The target was the mannosyl-glycoprotein endo-beta-N-acetylglucosamidase-like domain-containing protein.

Target sequence: MGPGLLYNHAAKTAVNGIDRSTEGTNVSARLCNNISAVTFVSKYKAVCQPIADQLDLPVENLLGLAAQESQYGTGRIARELNNYFSMHAPAPLQIGAEAPLGNASIKVAKFDSFQKSAQSFASSFGTAVRGQRDPMAFAQALVRSGYNTGNAKTGGRDGFARYLADIIIAVRGRMAC

Starting minibinder sequence: MVDLDDPEEFEREFRRYFKDYLRRYFDRDVGEDSEDLDFFMSAFSSIARIMLLDSFIDRERNQ

A model of the two together, with the target as the first chain:
């Protein structure tokens, strides 16, 4: 099991501070000490819950995806365009489309709210992920659906799935903070 | 002048920012061509990288 940005199973010293045991700090305490991540989880769990229920998913699967794709809500596209799910234009329920800073060739969708971006994701990918309750199964179903459209050089399907599963597990822990 | 609509220039700029991101936020000091950098980058789709680079540029503009 390789290291992740938020979680590391391969060594006791983690890059992001998850799973560090050598200094008397337990994993639960480190998860709850990331105030911005805990704030994101607390803020958006209730909005995700009915959508996750419709898809027969644990809420952390949807919330974890949002956390990964929006940097726990700190990214400009999440804050200014309400796009928390990396929905590129055209997307269901969008109210506009913008090029990201840096003039990338892909345009991202703009939404009225977090809820609309979550509903847009569910509209486009819900059937593919319905009932995939296990984090790795959810992530792999999402990759097979075409959600991860990167080229082979910029990202592997297995790398995305593993990292997303790790974030879902971290979000599950942060829901208990 | 960097043309971030060119995939090769996008990848070079993203790798530079992402290397700094790992160092700053995860205490990982990796080279631009390291296997560790490639491993971490493999966790991100193309659009996730675009959204992350947008965040880096925004942060620089709003110091």
């Amino acid at each position: 099991m390789g290291p992740g940005l938020l979680y590391n199973h391969a060594a006791k010293t983690a890059v992001n501070g998850i799973d560090r045991s050598t200094e008397g700090t337990n994993v639960s305490a480190r998860l709850c000490n990331n105030i911005s991540a805990v704030t994101f989880v607390s803020k958006y769990k209730a909005v995700c819950q009915p959508i996750a229920d419709q898809l027969d998913l644990p809420v952390e699967n949807l919330l974890g995806l949002a956390a990964q794709e929006s940097q726990y809500g700190t990214g400009r596209i999440a804050r200014e365009l309400n796009n928390y799910f990396s929905m590129h234009a055209p997307a269901p329920l969008q109210i506009g489309a913008e090029a990201p800073l840096g003039n990338a060739s892909i345009k991202v969708a703009k939404f009225d709210s977090f809820q609309k971006s979550a509903q847009s994701f569910a509209s486009s990918f819900g059937t593919a992920v319905r009932g995939q309750r296990d984090p790795m199964a959810f992530a792999q179903a999402l990759v097979r659906s075409g959600y991860n459209t990167g080229n082979a050089k910029t990202g592997g399907r297995d790398g995305f799935a593993r990292y997303l599963a790790d974030i879902i597990i971290a979000v599950r822990g942060r829901m208990a903070c | 002048m960097v043309d971030l609509d060119d995939p090769e220039e996008f990848e070079r700029e993203f790798r530079r920012y992402f290397k700094d991101y790992l160092r700053r936020y995860f205490d990982r000091d990796v080279g631009e061509d390291s296997e560790d950098l490639d491993f971490f980058m493999s966790a991100f789709s193309s659009i996730a990288r675009i959204m992350l680079l947008d965040s880096f540029i925004d942060r620089e503009r709003n110091q």

All structures and binding outcomes described here were computed, not measured.

## Variant 1: Leu4, Phe39, Ala48, Ser55

The thing to know about phenylalanine in place of the binder's Leu4, isoleucine in place of Phe39, leucine in place of Ala48 and aspartate in place of Ser55 is that together they weakened the predicted interaction. Phe39 had rested against target Gly2 and Arg162, and Ser55 had hydrogen-bonded to target Gln71. The variant could not be placed reliably, leaving the cause unclear.

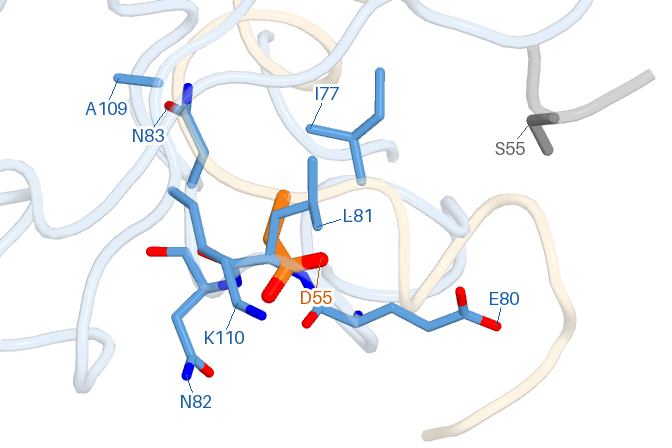
Aspartate in place of Ser55, overlaid on the earlier pose near target Ile77 and Glu80, with the old side chain gray, the new orange and target residues blue. Only one of the repeated predictions is pictured each time, with dashes for its possible hydrogen bonds; the discussion ignores those that don't recur across predictions.

## Variant 2: Phe40, Ser46

With alanine in place of Phe40 and asparagine in place of Ser46, the binder gained predicted affinity and became the baseline. Ala40 met target Tyr163, whereas Phe40 had lacked a steady partner; Asn46 found none. The binder shifted, bringing its Leu22 and Arg28 against Tyr163 and its Phe26 against target Gln68. Removing the bulky ring may have allowed this reseating.

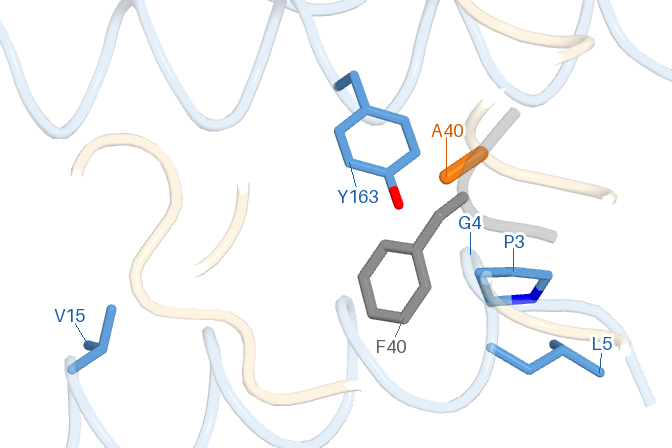
Alanine in place of Phe40, with target Leu5 and Tyr163.

## Variant 3: Leu22, Arg24, Arg28, Ser45

Here's the takeaway for histidine in place of Leu22, serine in place of Arg24, glutamine in place of Arg28 and tyrosine in place of Ser45: predicted binding deteriorated sharply. The replaced residues had engaged target Asn34, Asn148 and Tyr163, and Arg28 had formed a salt bridge with target Asp166. No dependable pose emerged, perhaps because several anchors changed at once.

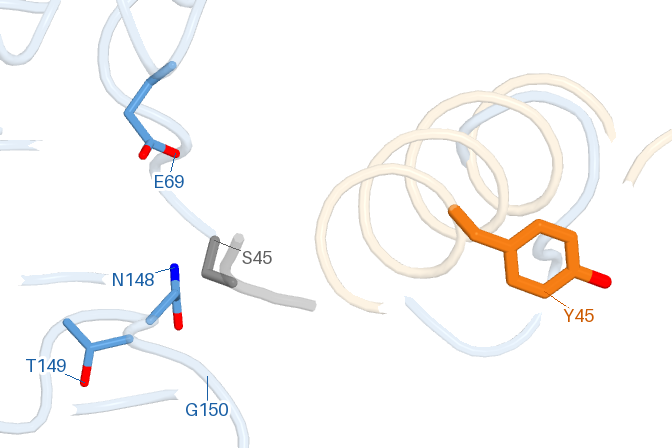
Tyrosine in place of Ser45, overlaid on the earlier pose near target Glu69 and Asn148.

## Variant 4: Ser55, Asp58

The thing to know about aspartate in place of Ser55 and glutamate in place of Asp58 is that they greatly weakened the modelled interaction. Ser55 had hydrogen-bonded to target Gln71 and the backbone of target Arg76, a residue Asp58 also touched. With the new placement uncertain, neither edit could be singled out.

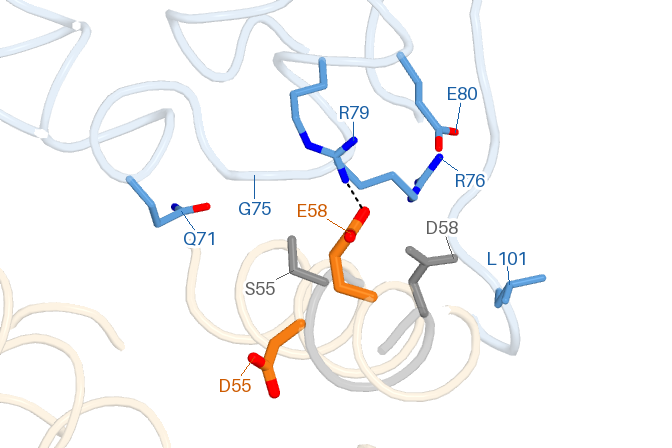
Aspartate in place of Ser55 and glutamate in place of Asp58, with target Gln71 and Arg76.

## Variant 5: Ala43, Ile47, Ser55, Ile57

With asparagine in place of Ala43, glycine in place of Ile47, aspartate in place of Ser55 and valine in place of Ile57, the binder showed a gain in predicted affinity. All four entered the baseline.

Asn43 added a backbone hydrogen bond with target Phe160. Gly47 gave up packing against target Ser86 and His88, but neighboring binder Ala48 gained a backbone hydrogen bond to target Glu69, suggesting a closer approach. Asp55 still bonded to target Arg76's backbone, and Val57 still touched target Leu101. Asp55 had appeared in two losing variants, a reminder that a combination's outcome need not apply to each edit.

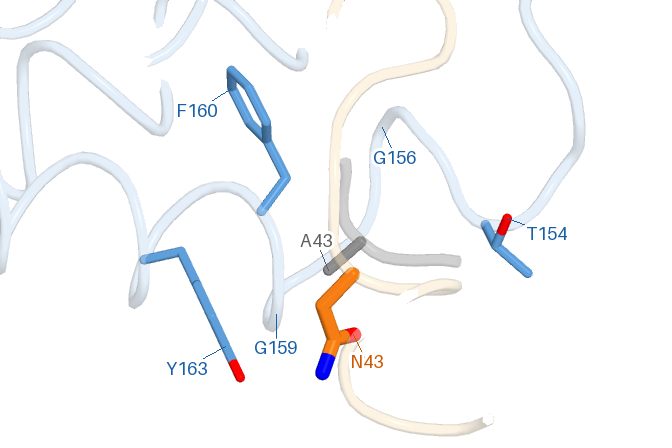
Asparagine in place of Ala43, with target Gly159, Phe160 and Tyr163.

## Variant 6: Tyr17, Asp54

The takeaway for lysine in place of Tyr17 and glutamate in place of Asp54: computed binding deteriorated severely, with no trustworthy pose. Tyr17 had hydrogen-bonded to target Gln71. Asp54 had paired with target Arg76 and bonded to target Leu101's backbone. Glutamate kept the charge but may have been too long for that niche.

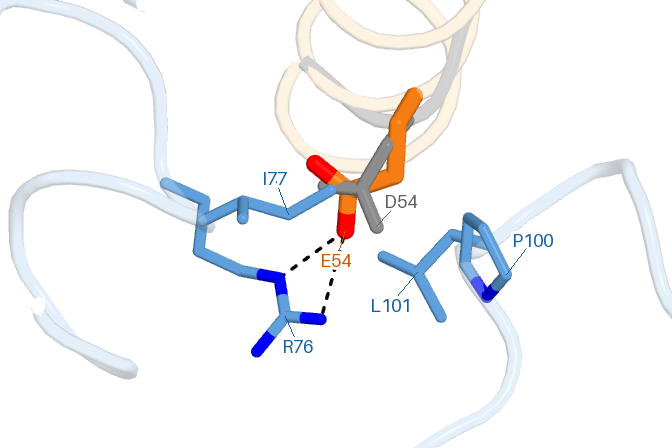
Glutamate in place of Asp54, with target Arg76, Ile77, Pro100 and Leu101.

## Variant 7: Tyr25, Ser45, Ala48, Asp55

The thing to know about glutamate in place of Tyr25, glutamine in place of Ser45, serine in place of Ala48 and asparagine in place of Asp55 is that they weakened the predicted interaction. Glu25 retained target Tyr72 but lost Asn34, Ser36 and Ala37, while Gln45 lost target Glu69 and Phe160. Hydrogen bonds from Ser48 to target Glu69 and from Asn55 to target Gln71 apparently did not compensate.

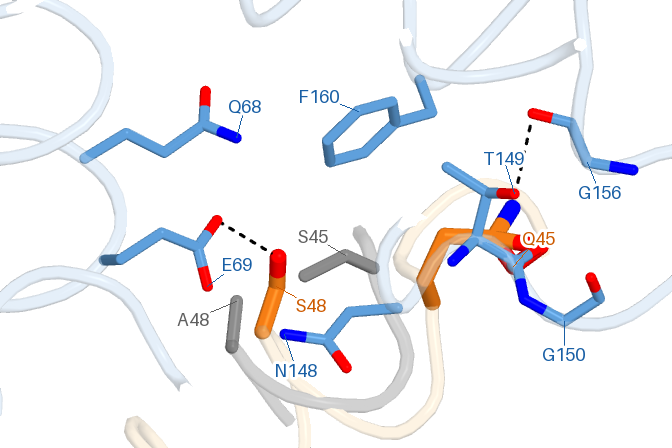
Glutamine in place of Ser45 and serine in place of Ala48, with target Glu69, Thr149 and Phe160.

## Variant 8: Ala40, Asn46, Gly47, Asp55

With phenylalanine in place of Ala40, serine in place of Asn46, isoleucine in place of Gly47 and serine in place of Asp55, the binder showed a large loss in predicted affinity. These returns to the starting residues left its position unresolved. Ala40 had only grazed target Tyr163, and Gly47 target Glu69, so the restored bulk may no longer have fitted.

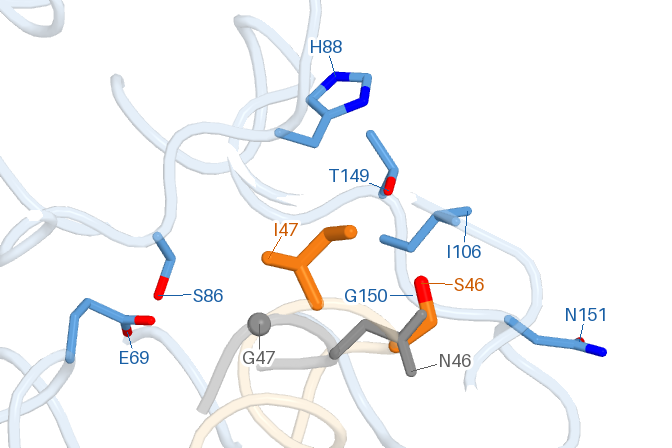
Serine in place of Asn46 and isoleucine in place of Gly47, with target Glu69, Ser86 and Thr149.

## Variant 9: Phe39, Met51

Here's the takeaway for arginine in place of Phe39 and glycine in place of Met51: predicted binding improved greatly, and both joined the baseline. Position 39 had no steady target contact before or after, and Gly51, like methionine, merely brushed target Gln71 and Ile77. Shedding bulk or exposed hydrophobic surface may have helped, but the contacts did not explain so large a gain.

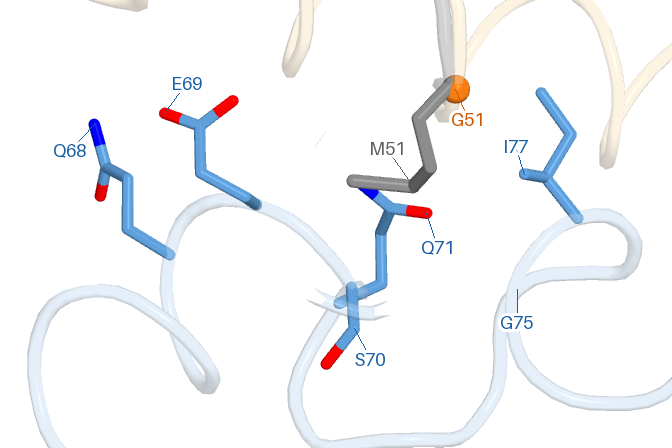
Glycine in place of Met51, with target Glu69, Gln71 and Ile77.

## Variant 10: Tyr21, Arg24

The thing to know about arginine in place of Tyr21 and lysine in place of Arg24 is that they left the modelled interaction about the same, so the baseline stood. Arg21 traded packing against target Gln71 for hydrogen bonds to Gln71 and Thr74, and Lys24 kept the backbone bond to target Asn34. Binder Phe26 and Arg28 lost contacts with target Tyr163, possibly offsetting the gains.

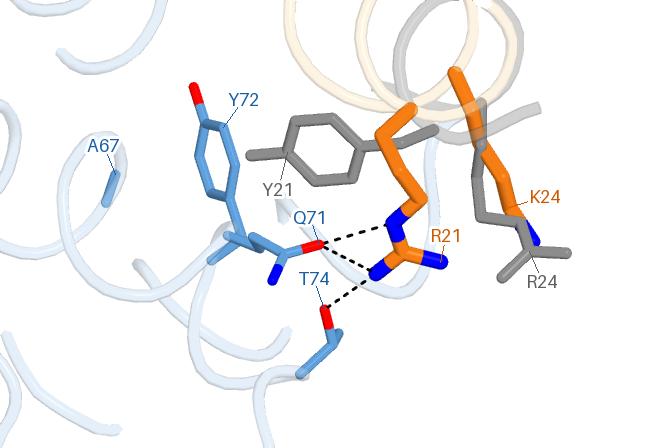
Arginine in place of Tyr21 and lysine in place of Arg24, with target Gln71 and Thr74.

## Variant 11: Ser42, Ile50

With proline in place of Ser42 and phenylalanine in place of Ile50, the binder lost predicted affinity relative to the baseline. Position 42 still only skimmed the target. Ile50 had nestled against target Pro100 and Ile106, whereas the ring met Asn103 and Ile106, perhaps a poorer hydrophobic fit. Proline may also have strained the binder's second helix.

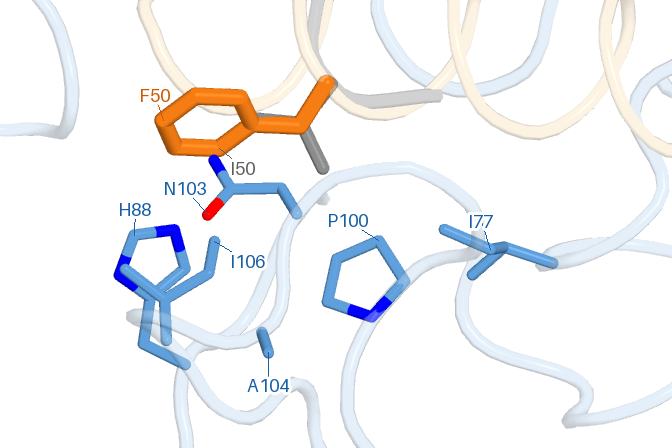
Phenylalanine in place of Ile50, with target Pro100, Asn103 and Ile106.

## Variant 12: Phe44, Ile50

The takeaway for tyrosine in place of Phe44 and tryptophan in place of Ile50: computed binding deteriorated. Tyr44 preserved the packing against target Gln68 and Tyr163. Trp50 kept target Ile106 but lost Pro100, again suggesting that a compact, branched side chain suited this patch better.

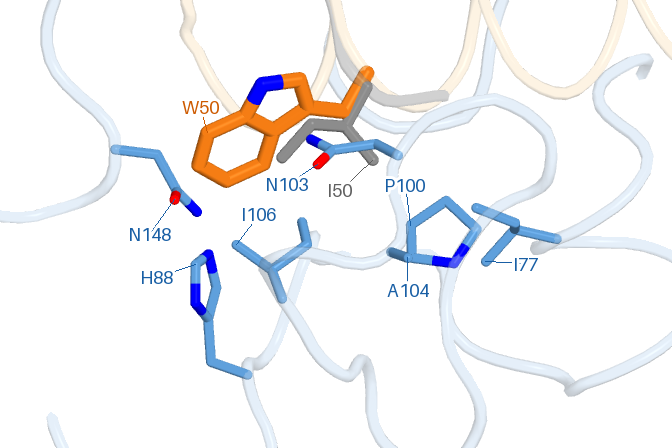
Tryptophan in place of Ile50, with target Pro100 and Ile106.

## Variant 13: Gly47, Asp58

The thing to know about leucine in place of Gly47 and glutamate in place of Asp58 is that they sharply weakened the predicted interaction. Leu47 reached target Ser86, His88 and Val108, but the binder shifted, losing backbone hydrogen bonds from position 47 to target Asn148 and from Ala48 to target Glu69. Leucine may have wedged the helix away. Glu58 kept the salt bridge to target Arg79 but lost packing against Arg76 and Leu101.

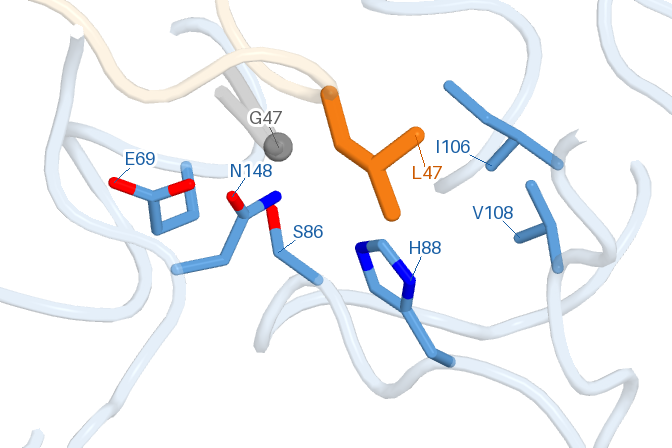
Leucine in place of Gly47, with target Ser86, His88 and Asn148.

## Variant 14: Arg24, Leu52

With tyrosine in place of Arg24 and valine in place of Leu52, the binder showed a loss in modelled affinity. The positions kept their respective target partners, Asn34 and Gln71. However, the pose moved and target Tyr163 lost its packing with binder Phe26 and its hydrogen bond with binder Arg28, so the cost may have been indirect.

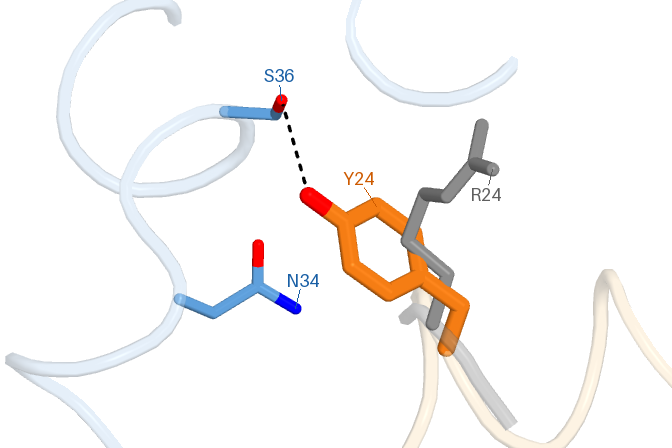
Tyrosine in place of Arg24, with target Asn34 and Ser36.

## Variant 15: Ala40, Ile50

Here's the takeaway for leucine in place of Ala40 and lysine in place of Ile50: predicted binding deteriorated greatly. Leu40 leaned on target Tyr163, while Lys50 held target Ile106 but lost Pro100. A charge beside this nonpolar patch was plausibly costly, though bulk at position 40 may have contributed.

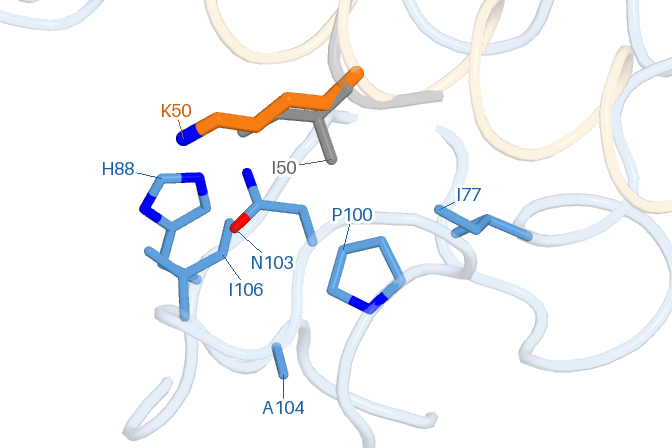
Lysine in place of Ile50, with target Pro100 and Ile106.

## Variant 16: Asn43, Ser45

The thing to know about tyrosine in place of Asn43 and leucine in place of Ser45 is that they severely weakened the computed interaction, leaving no reliable pose. Asn43 had sat against target Gly159 and Tyr163, where a ring may not have fitted. Leucine's side chain could not reproduce Ser45's hydrogen bond to target Glu69.

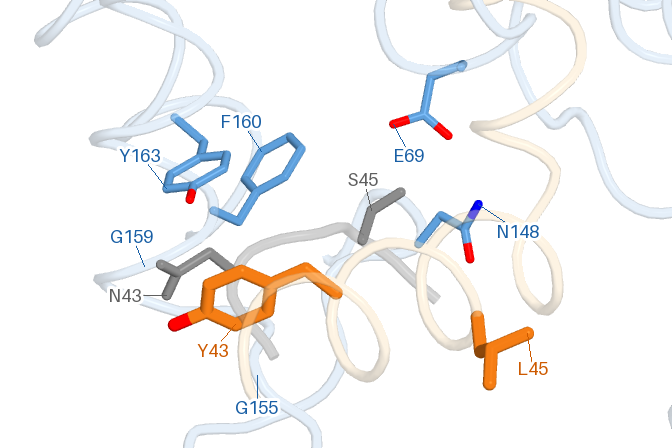
Tyrosine in place of Asn43 and leucine in place of Ser45, overlaid on the earlier pose near target Glu69, Gly159 and Tyr163.

## What the predictions favor

Variant 9 was the best design, with far better predicted binding than the start. It carried Arg39, Ala40, Asn43, Asn46, Gly47, Gly51, Asp55 and Val57.

Final sequence: MVDLDDPEEFEREFRRYFKDYLRRYFDRDVGEDSEDLDRAMSNFSNGARIGLLDDFVDRERNQ

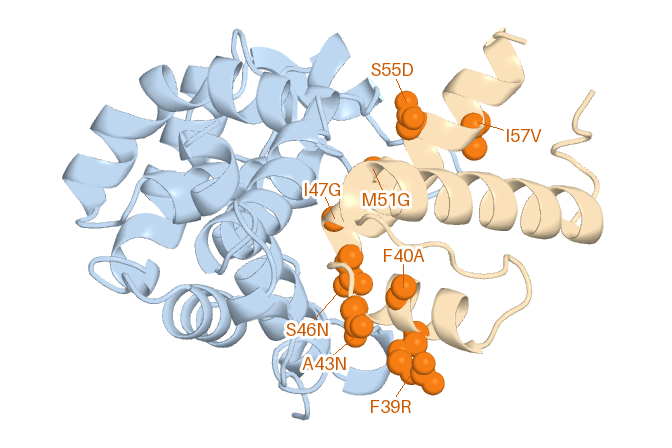
The final complex, with the target pale blue, the binder pale orange and side chains that differ from the start as orange spheres.

Because edits always came in groups, preferences at single positions remain inferences. The predictions favored binder aromatics at 25, against target Tyr72, and at 26 and 44, against target Tyr163. They favored isoleucine at 50 for target Pro100 and Ile106, and aspartates at 54, 55 and 58 facing target Arg76 and Arg79. Between these anchors, they preferred small residues at binder positions 40, 47 and 51 and compact polar ones at 43 and 45, with Ser45 and the nearby backbone supplying hydrogen bonds to target Glu69 and Asn148.

The predictions argued against adding bulk to that central stretch, placing a ring or charge at binder position 50, or lengthening the binder's Asp54 or Asp58 to glutamate.